The starting design is an 87-residue minibinder that lays three helices against the transcription antitermination protein NusB.

Target sequence: MSRAEMRRGARLAAVQALYQMEVGGRGVVEAMAEFEHFWIGKEVEEIELPKAELNFFRDLLGGVVSEQRLVDRAVDDALAAGWPLKRVEAVVRAVLRAGAYELAFRKDVPARAVISEYVAVTRTFYEGEEIGMINAVLDKLARDFRAEEFDVPAA

Starting design: SDGETEEEKRERIFQKLLKKAEKMMKELKKKLKRLKKGEIKTKDISELTKKFGAIILAAFMLNAEDKKIRKLARQFIKVYYDVYGGQ

Predicted complex (target, then binder):
């Protein structure tokens, strides 16, 4: 698999781990160890699973937690009021948290690529309004965190 | 010329994951009914739930555009919540 495909897998794994931590009440150390040792690139039900970029997965998952005050504040400020509180929002929240972290701390990946990747992850779970909302929120976060990539002087 | 291409291997593995995921979802639905009736506990469905999540992750990495995998991914979110979200 290409490095880009392995990074895509790492993003999805981080999103799934964040969702499972929130819903299941698991700590980040337990979730990270489980995904690294038992699922990512391992054999499950006699099928060898494809590999993800392990270091990138660690950074995304661990980084969201270690930087949670900045990440969660930024996501909260960018969210539209009145969004539903179902478990669908927990997945959306996981996507937004991982995306916000990557936009803020992984400047080696262009902001447009980050947005595109998390929209693609969102498309796995949703076909409706959530996709557009994720795109809009991540675009706002990208402009907030990476003005140099987006802010063209107003003139 | 003398073996499976990367694309043929990718498709073969994807189809195996899809078949496994469909079978696991059927089993999950049965166990979830029993869990809700109090006939089994979270620990009795937990491993299957986690394995299903790993299979869905793997299928997405190979090709997330398949409509069946997308439907199963949405079902996984609901199943995970039903197993763990009421604690």
């Amino acid at each position: 698999m290409s490095r880009a495909e392995m990074r895509r897998g790492a993003r999805l794994a981080a999103v799934q781990a964040l969702y499972q931590m929130e819903v299941g009440g698991r700590g980040v150390v337990e979730a990270m160890a489980e995904f690294e040792h038992f699922w990512i690139g391992k054999e499950v039900e006699e099928i060898e699973l494809p590999k993800a970029e392990l270091n990138f997965f660690r950074d995304l998952l661990g980084g969201v937690v270690s930087e949670q005050r900045l990440v969660d504040r930024a996501v909260d400020d960018a969210l539209a009021a009145g969004w539903p509180l179902k478990r669908v929002e927990a997945v959306v929240r996981a996507v937004l948290r991982a995306g916000a972290y990557e936009l803020a701390f992984r400047k080696d990946v262009p902001a447009r690529a980050v947005i595109s990747e998390y929209v693609a992850v969102t498309r796995t779970f949703y076909e409706g309004e959530e996709i557009g909302m994720i795109n809009a929120v991540l675009d706002k976060l990208a402009r907030d965190f990476r003005a140099e990539e987006f802010d063209v002087p107003a003139a | 010329s003398d073996g499976e291409t990367e694309e043929e291997k990718r498709e073969r593995i994807f189809q195996k994951l899809l078949k496994k995921a469909e079978k696991m979802m059927k089993e999950l639905k049965k166990k979830l009914k029993r869990l809700k009736k109090g006939e089994i506990k979270t620990k009795d469905i937990s491993e299957l739930t986690k394995k299903f999540g790993a299979i869905i992750l793997a299928a997405f990495m190979l090709n997330a555009e398949d409509k069946k995998i997308r439907k199963l991914a949405r079902q996984f979110i609901k199943v995970y919540y039903d197993v763990y979200g009421g604690q």

All structures and outcomes here are computed predictions, untested by experiment.

Binder helix 2 sets L57, A58, F60 and M61 against a surface that includes target L12, A13, L49 and P50. Helix 3 brings A73, R74, I77 and Y80 to the patch around target Y19, V23 and F125, while helix 1 lies along the target loop bearing E45 and I47. Each variant edits the binder and is compared with the baseline, the best design so far.

G53K puts lysine in place of a helix 2 glycine that grazes target Q16. With this edit, predicted affinity for the target falls sharply. The binder can no longer be placed reliably, perhaps because a long, positively charged side chain does not fit here.

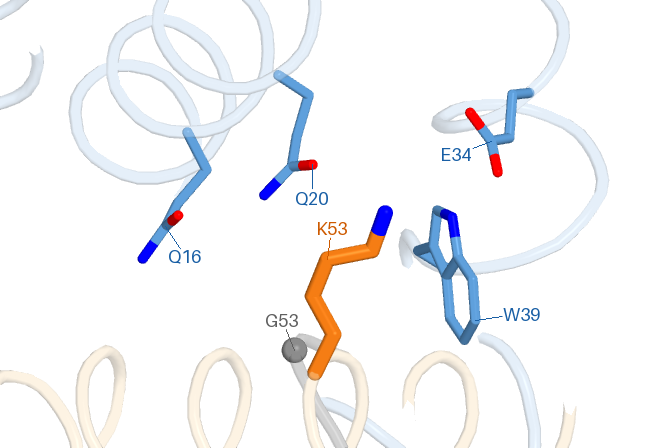
G53K near target Q16, Q20, E34 and W39, with the old residue in gray, the new one in orange and target residues in blue. Dashes in these pictures mark polar contacts in a single prediction; the text follows the consensus of the predictions, so the two can differ.

Y80G removes a helix 3 tyrosine that rests against target Y19, Q20 and V23 and hydrogen-bonds to the Q20 backbone. Relative to the baseline, it seems to strongly disfavor complex formation in the model. No dependable binding arrangement emerges. Glycine offers nothing to replace the ring and may also loosen the helix.

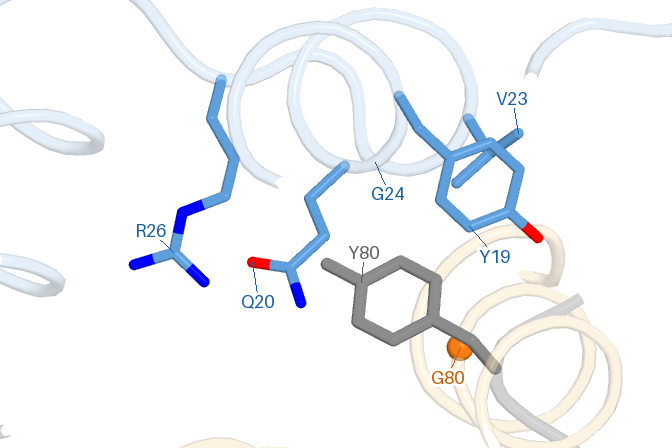
Y80G beside target Y19, Q20 and V23.

L57P changes a helix 2 leucine seated on target L12 and A13. The variant is predicted to perform far worse than the baseline, and its position on the target becomes uncertain. Proline lacks the backbone NH that a helix needs, so it probably distorts helix 2 besides removing a hydrophobic contact.

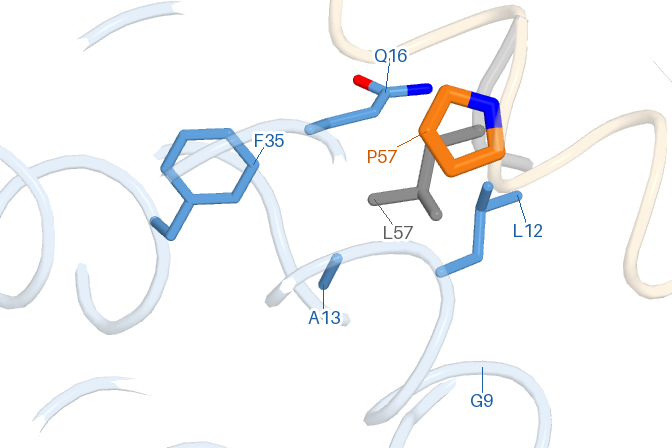
L57P laid onto the baseline's pose, near target L12, A13 and F35.

G85W alters a loop glycine that lightly brushes target V23. Computed affinity drops steeply, and the model finds no convincing placement. Tryptophan may be too bulky here, or the loop may need glycine's flexibility.

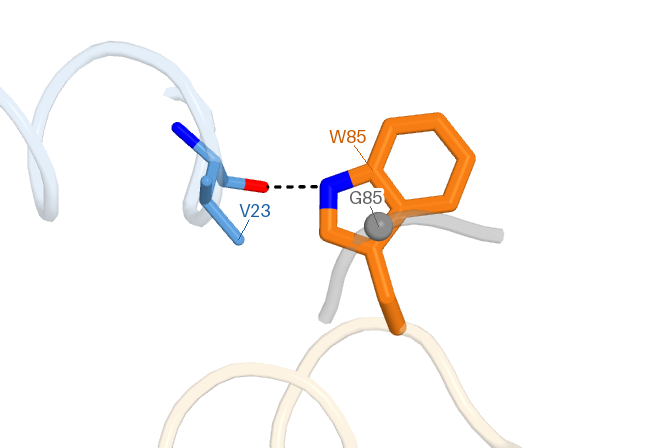
G85W next to target V23.

F76L replaces a helix 3 phenylalanine in marginal contact with target Q16 and Q20. In the prediction, this strongly disfavors complex formation. Leucine grazes only Q16, and binder K16 loses contact with target I47. Such small changes hardly explain the loss; the ring may help hold the binder in shape.

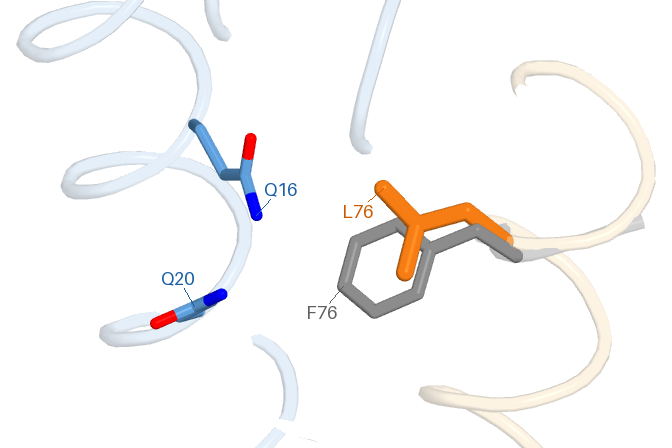
F76L near target Q16 and Q20.

R74F swaps out a helix 3 arginine that leans on target F125 and forms a salt bridge with target E127. The modelled variant performs worse than the baseline. Phenylalanine only skims F125, and binder K16 again parts from target I47. Losing the charge pair without gaining packing is the likely cost.

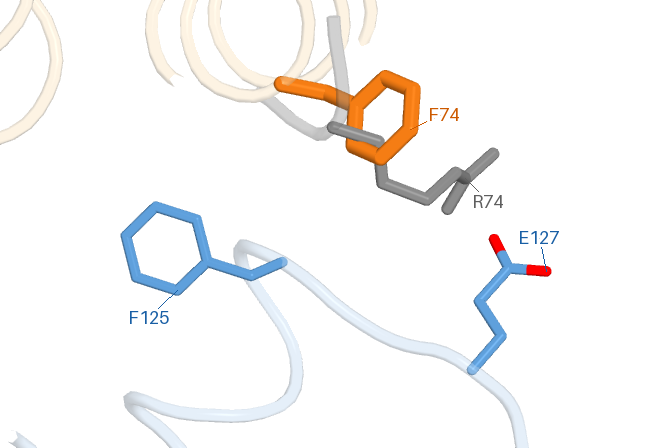
R74F beside target F125 and E127.

R74L puts leucine at the same site, where arginine engages target F125 and E127. Predicted affinity falls. Leucine makes only glancing contact with target T124 and F125, and the contact between binder K16 and target I47 is lost. Both hydrophobic replacements suggest that this site values arginine's reach and charge.

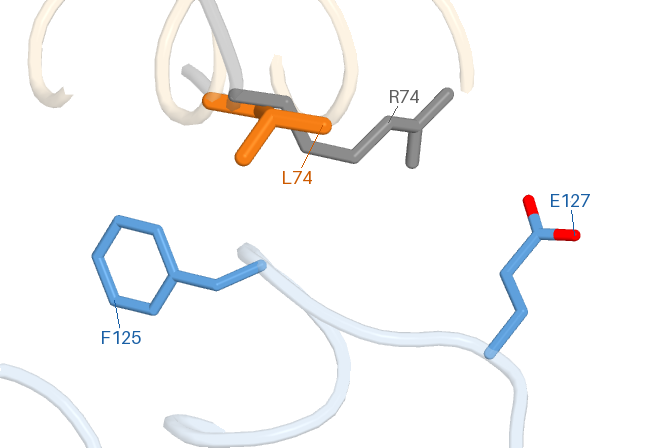
R74L beside target F125 and E127.

K20I changes a helix 1 lysine that lies against target E45 and I47, forming a salt bridge with E45. In the model, the edit seems to favor complex formation, and it joins the baseline. Isoleucine contacts target V44 and E45, while binder K51 gives up its contact with V44 and its own salt bridge to E45. Exposed salt bridges often contribute little, so a compact hydrophobic group may suit this loop better.

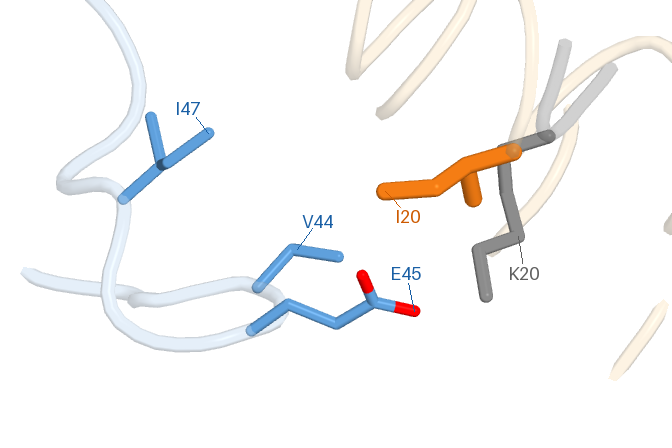
K20I with target V44, E45 and I47.

I56L alters a helix 2 residue with no lasting contact with the target. The variant is predicted to outperform the baseline and is carried forward. Leucine makes no steady contact either. Elsewhere, binder M61 gains target M6, binder L57 loses target F35, and binder Y80 loses its hydrogen bond to the target Q20 backbone. These mixed shifts do not explain the gain, which may reflect leucine's greater helix propensity or better internal packing.

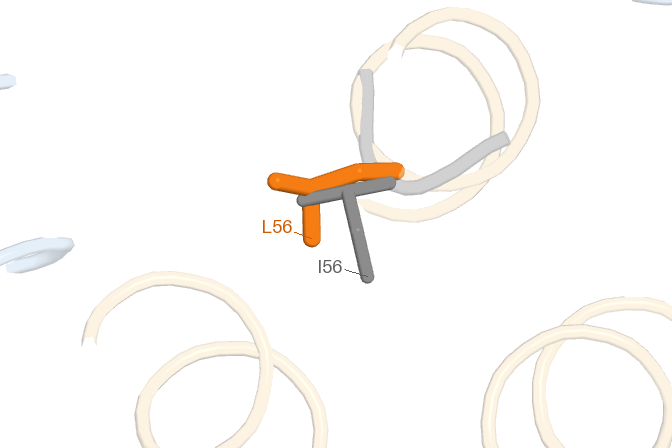
I56L, with no target residue close enough to be drawn.

G53N places asparagine at a helix 2 position whose glycine has no consistent target contact in this baseline. Predicted affinity rises, and the edit is kept. Asparagine hydrogen-bonds to target Q16 and Q20 and rests against target F35. Binder L57 regains F35 and binder L62 reaches target M1, though L57 loses target G9 and binder F60 loses target T124. A short, neutral amide appears to match the two glutamines in a way that lysine cannot.

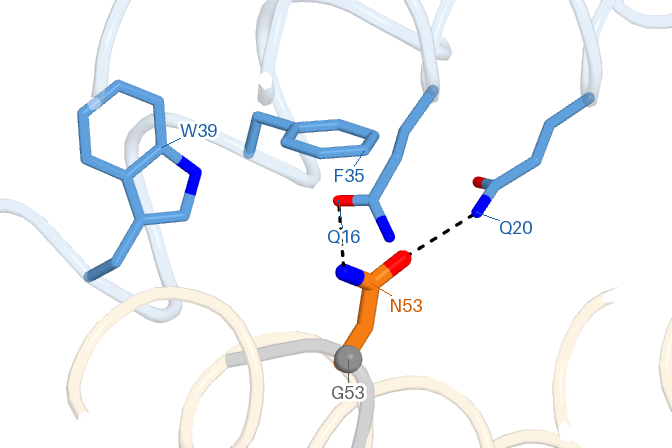
G53N among target Q16, Q20, F35 and W39.

K50M replaces a helix 2 lysine lying against target E34 and F38. It seems to leave modelled complex formation essentially unaffected, so the baseline stands. Methionine keeps both contacts and adds target F35, while binder E47 settles against F38. The extra packing may merely offset the loss of a positive charge near E34.

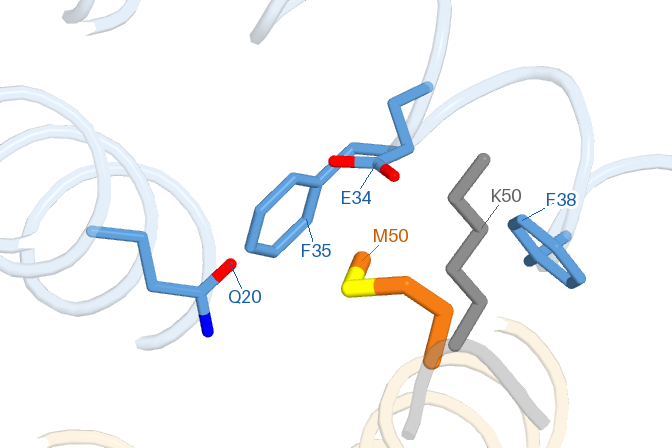
K50M near target E34, F35 and F38.

F76I puts isoleucine in place of the helix 3 ring that skims target Q16 and Q20. The variant is computed to perform worse than the baseline. Isoleucine grazes only Q16. Binder N53 loses its hydrogen bond to Q20, binder Y81 leaves target V23, and binder K50 approaches the like-charged target R26. This suggests that the ring helps position its neighbors.

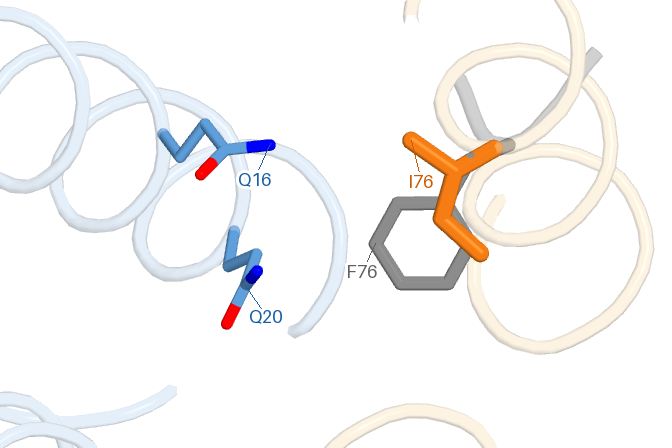
F76I near target Q16 and Q20.

E47L changes a helix 2 glutamate that just reaches target F38. Expected affinity stays about where it is, and the edit is not kept. Leucine sits more fully against F38, but this contact may be too peripheral to matter.

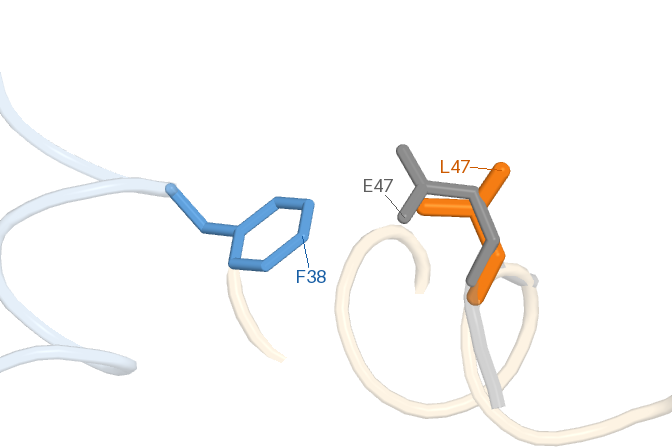
E47L next to target F38.

L62F enlarges a helix 2 leucine that touches target M1 and P50. Predicted complex formation seems little changed, and the baseline keeps leucine. Phenylalanine meets the same residues, so its extra bulk apparently adds nothing useful.

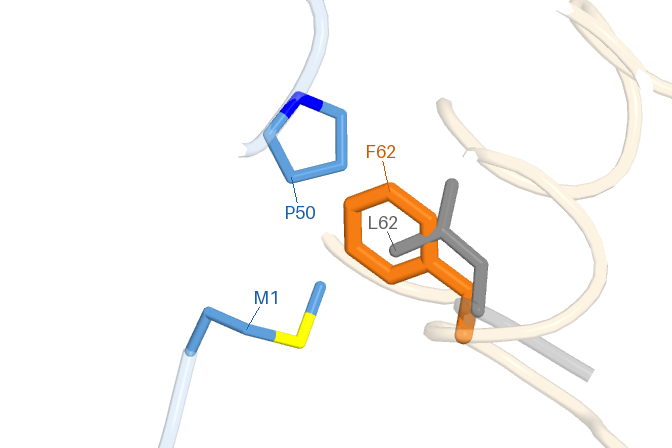
L62F with target M1 and P50.

F76V substitutes valine for the phenylalanine at the edge of target Q16 and Q20. The variant fares far worse than the baseline in the prediction. Valine has no steady contact with the target, binder N53 loses its hydrogen bonds to both glutamines, and binder K50 again nears target R26. Taken with leucine and isoleucine, this implies that smaller aliphatic side chains cannot supply the ring's support.

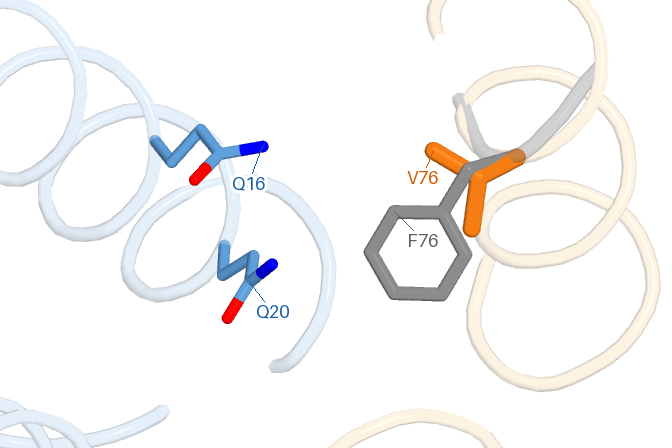
F76V near target Q16 and Q20.

Y80R exchanges the helix 3 tyrosine spanning target Y19, Q20 and V23 for arginine. Predicted affinity falls sharply. Arginine retains Y19 and hydrogen-bonds to Q20 but loses V23. Binder N53 loses its own bond to Q20, and binder R74 its bonds to the backbone of target T124 and F125. A flexible, charged chain seems a poor substitute for a broad ring and may unsettle helix 3.

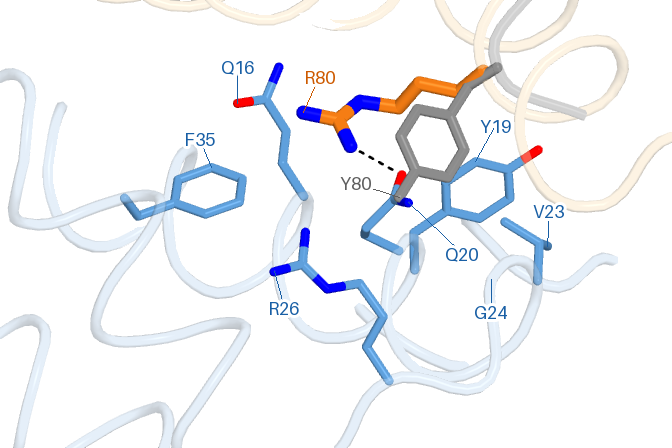
Y80R among target Y19, Q20, V23 and R26.

The best design overall is K20I+I56L+G53N, which is predicted to bind far better than the start and has a confidently modelled interface.

Final design: SDGETEEEKRERIFQKLLKIAEKMMKELKKKLKRLKKGEIKTKDISELTKKFNAILLAAFMLNAEDKKIRKLARQFIKVYYDVYGGQ

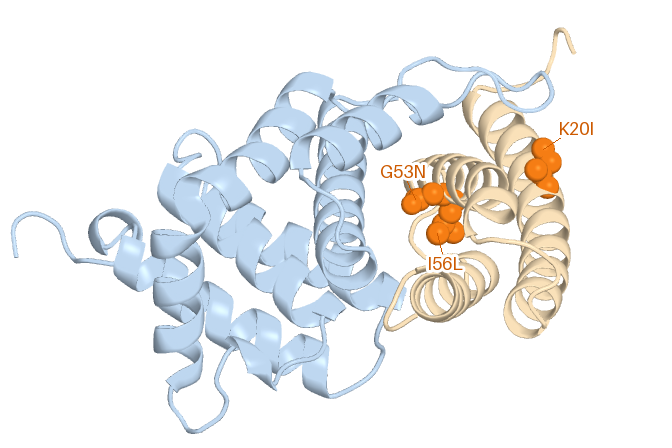
The final complex, with the target in pale blue, the binder in pale orange and the side chains changed by K20I+I56L+G53N as orange spheres.

Against NusB, the predictions favor a hydrophobic face on an unbroken helix 2. Binder L57 lies against target L12, A13, F35 and W39, and binder A58, F60, M61 and L62 extend that face toward target M1, R8 and P50. Beside it, they favor a short amide at binder position 53 to pair with target Q16 and Q20, and leucine at 56. On helix 1, isoleucine is preferred to lysine at 20.

On helix 3, they favor tyrosine at 80 across target Y19, Q20 and V23, and arginine at 74 for target E127 and the nearby backbone. Phenylalanine is preferred at 76 despite its slight direct contact. Binder I77 contacts target Y19, V91 and F125, though no variant tests it.

The predictions argue against lysine at binder position 53, proline at 57, hydrophobic replacements at 74, smaller aliphatic residues at 76, loss of the ring at 80 and tryptophan at 85. Added hydrophobic surface at 47, 50 or 62 brings no clear predicted benefit.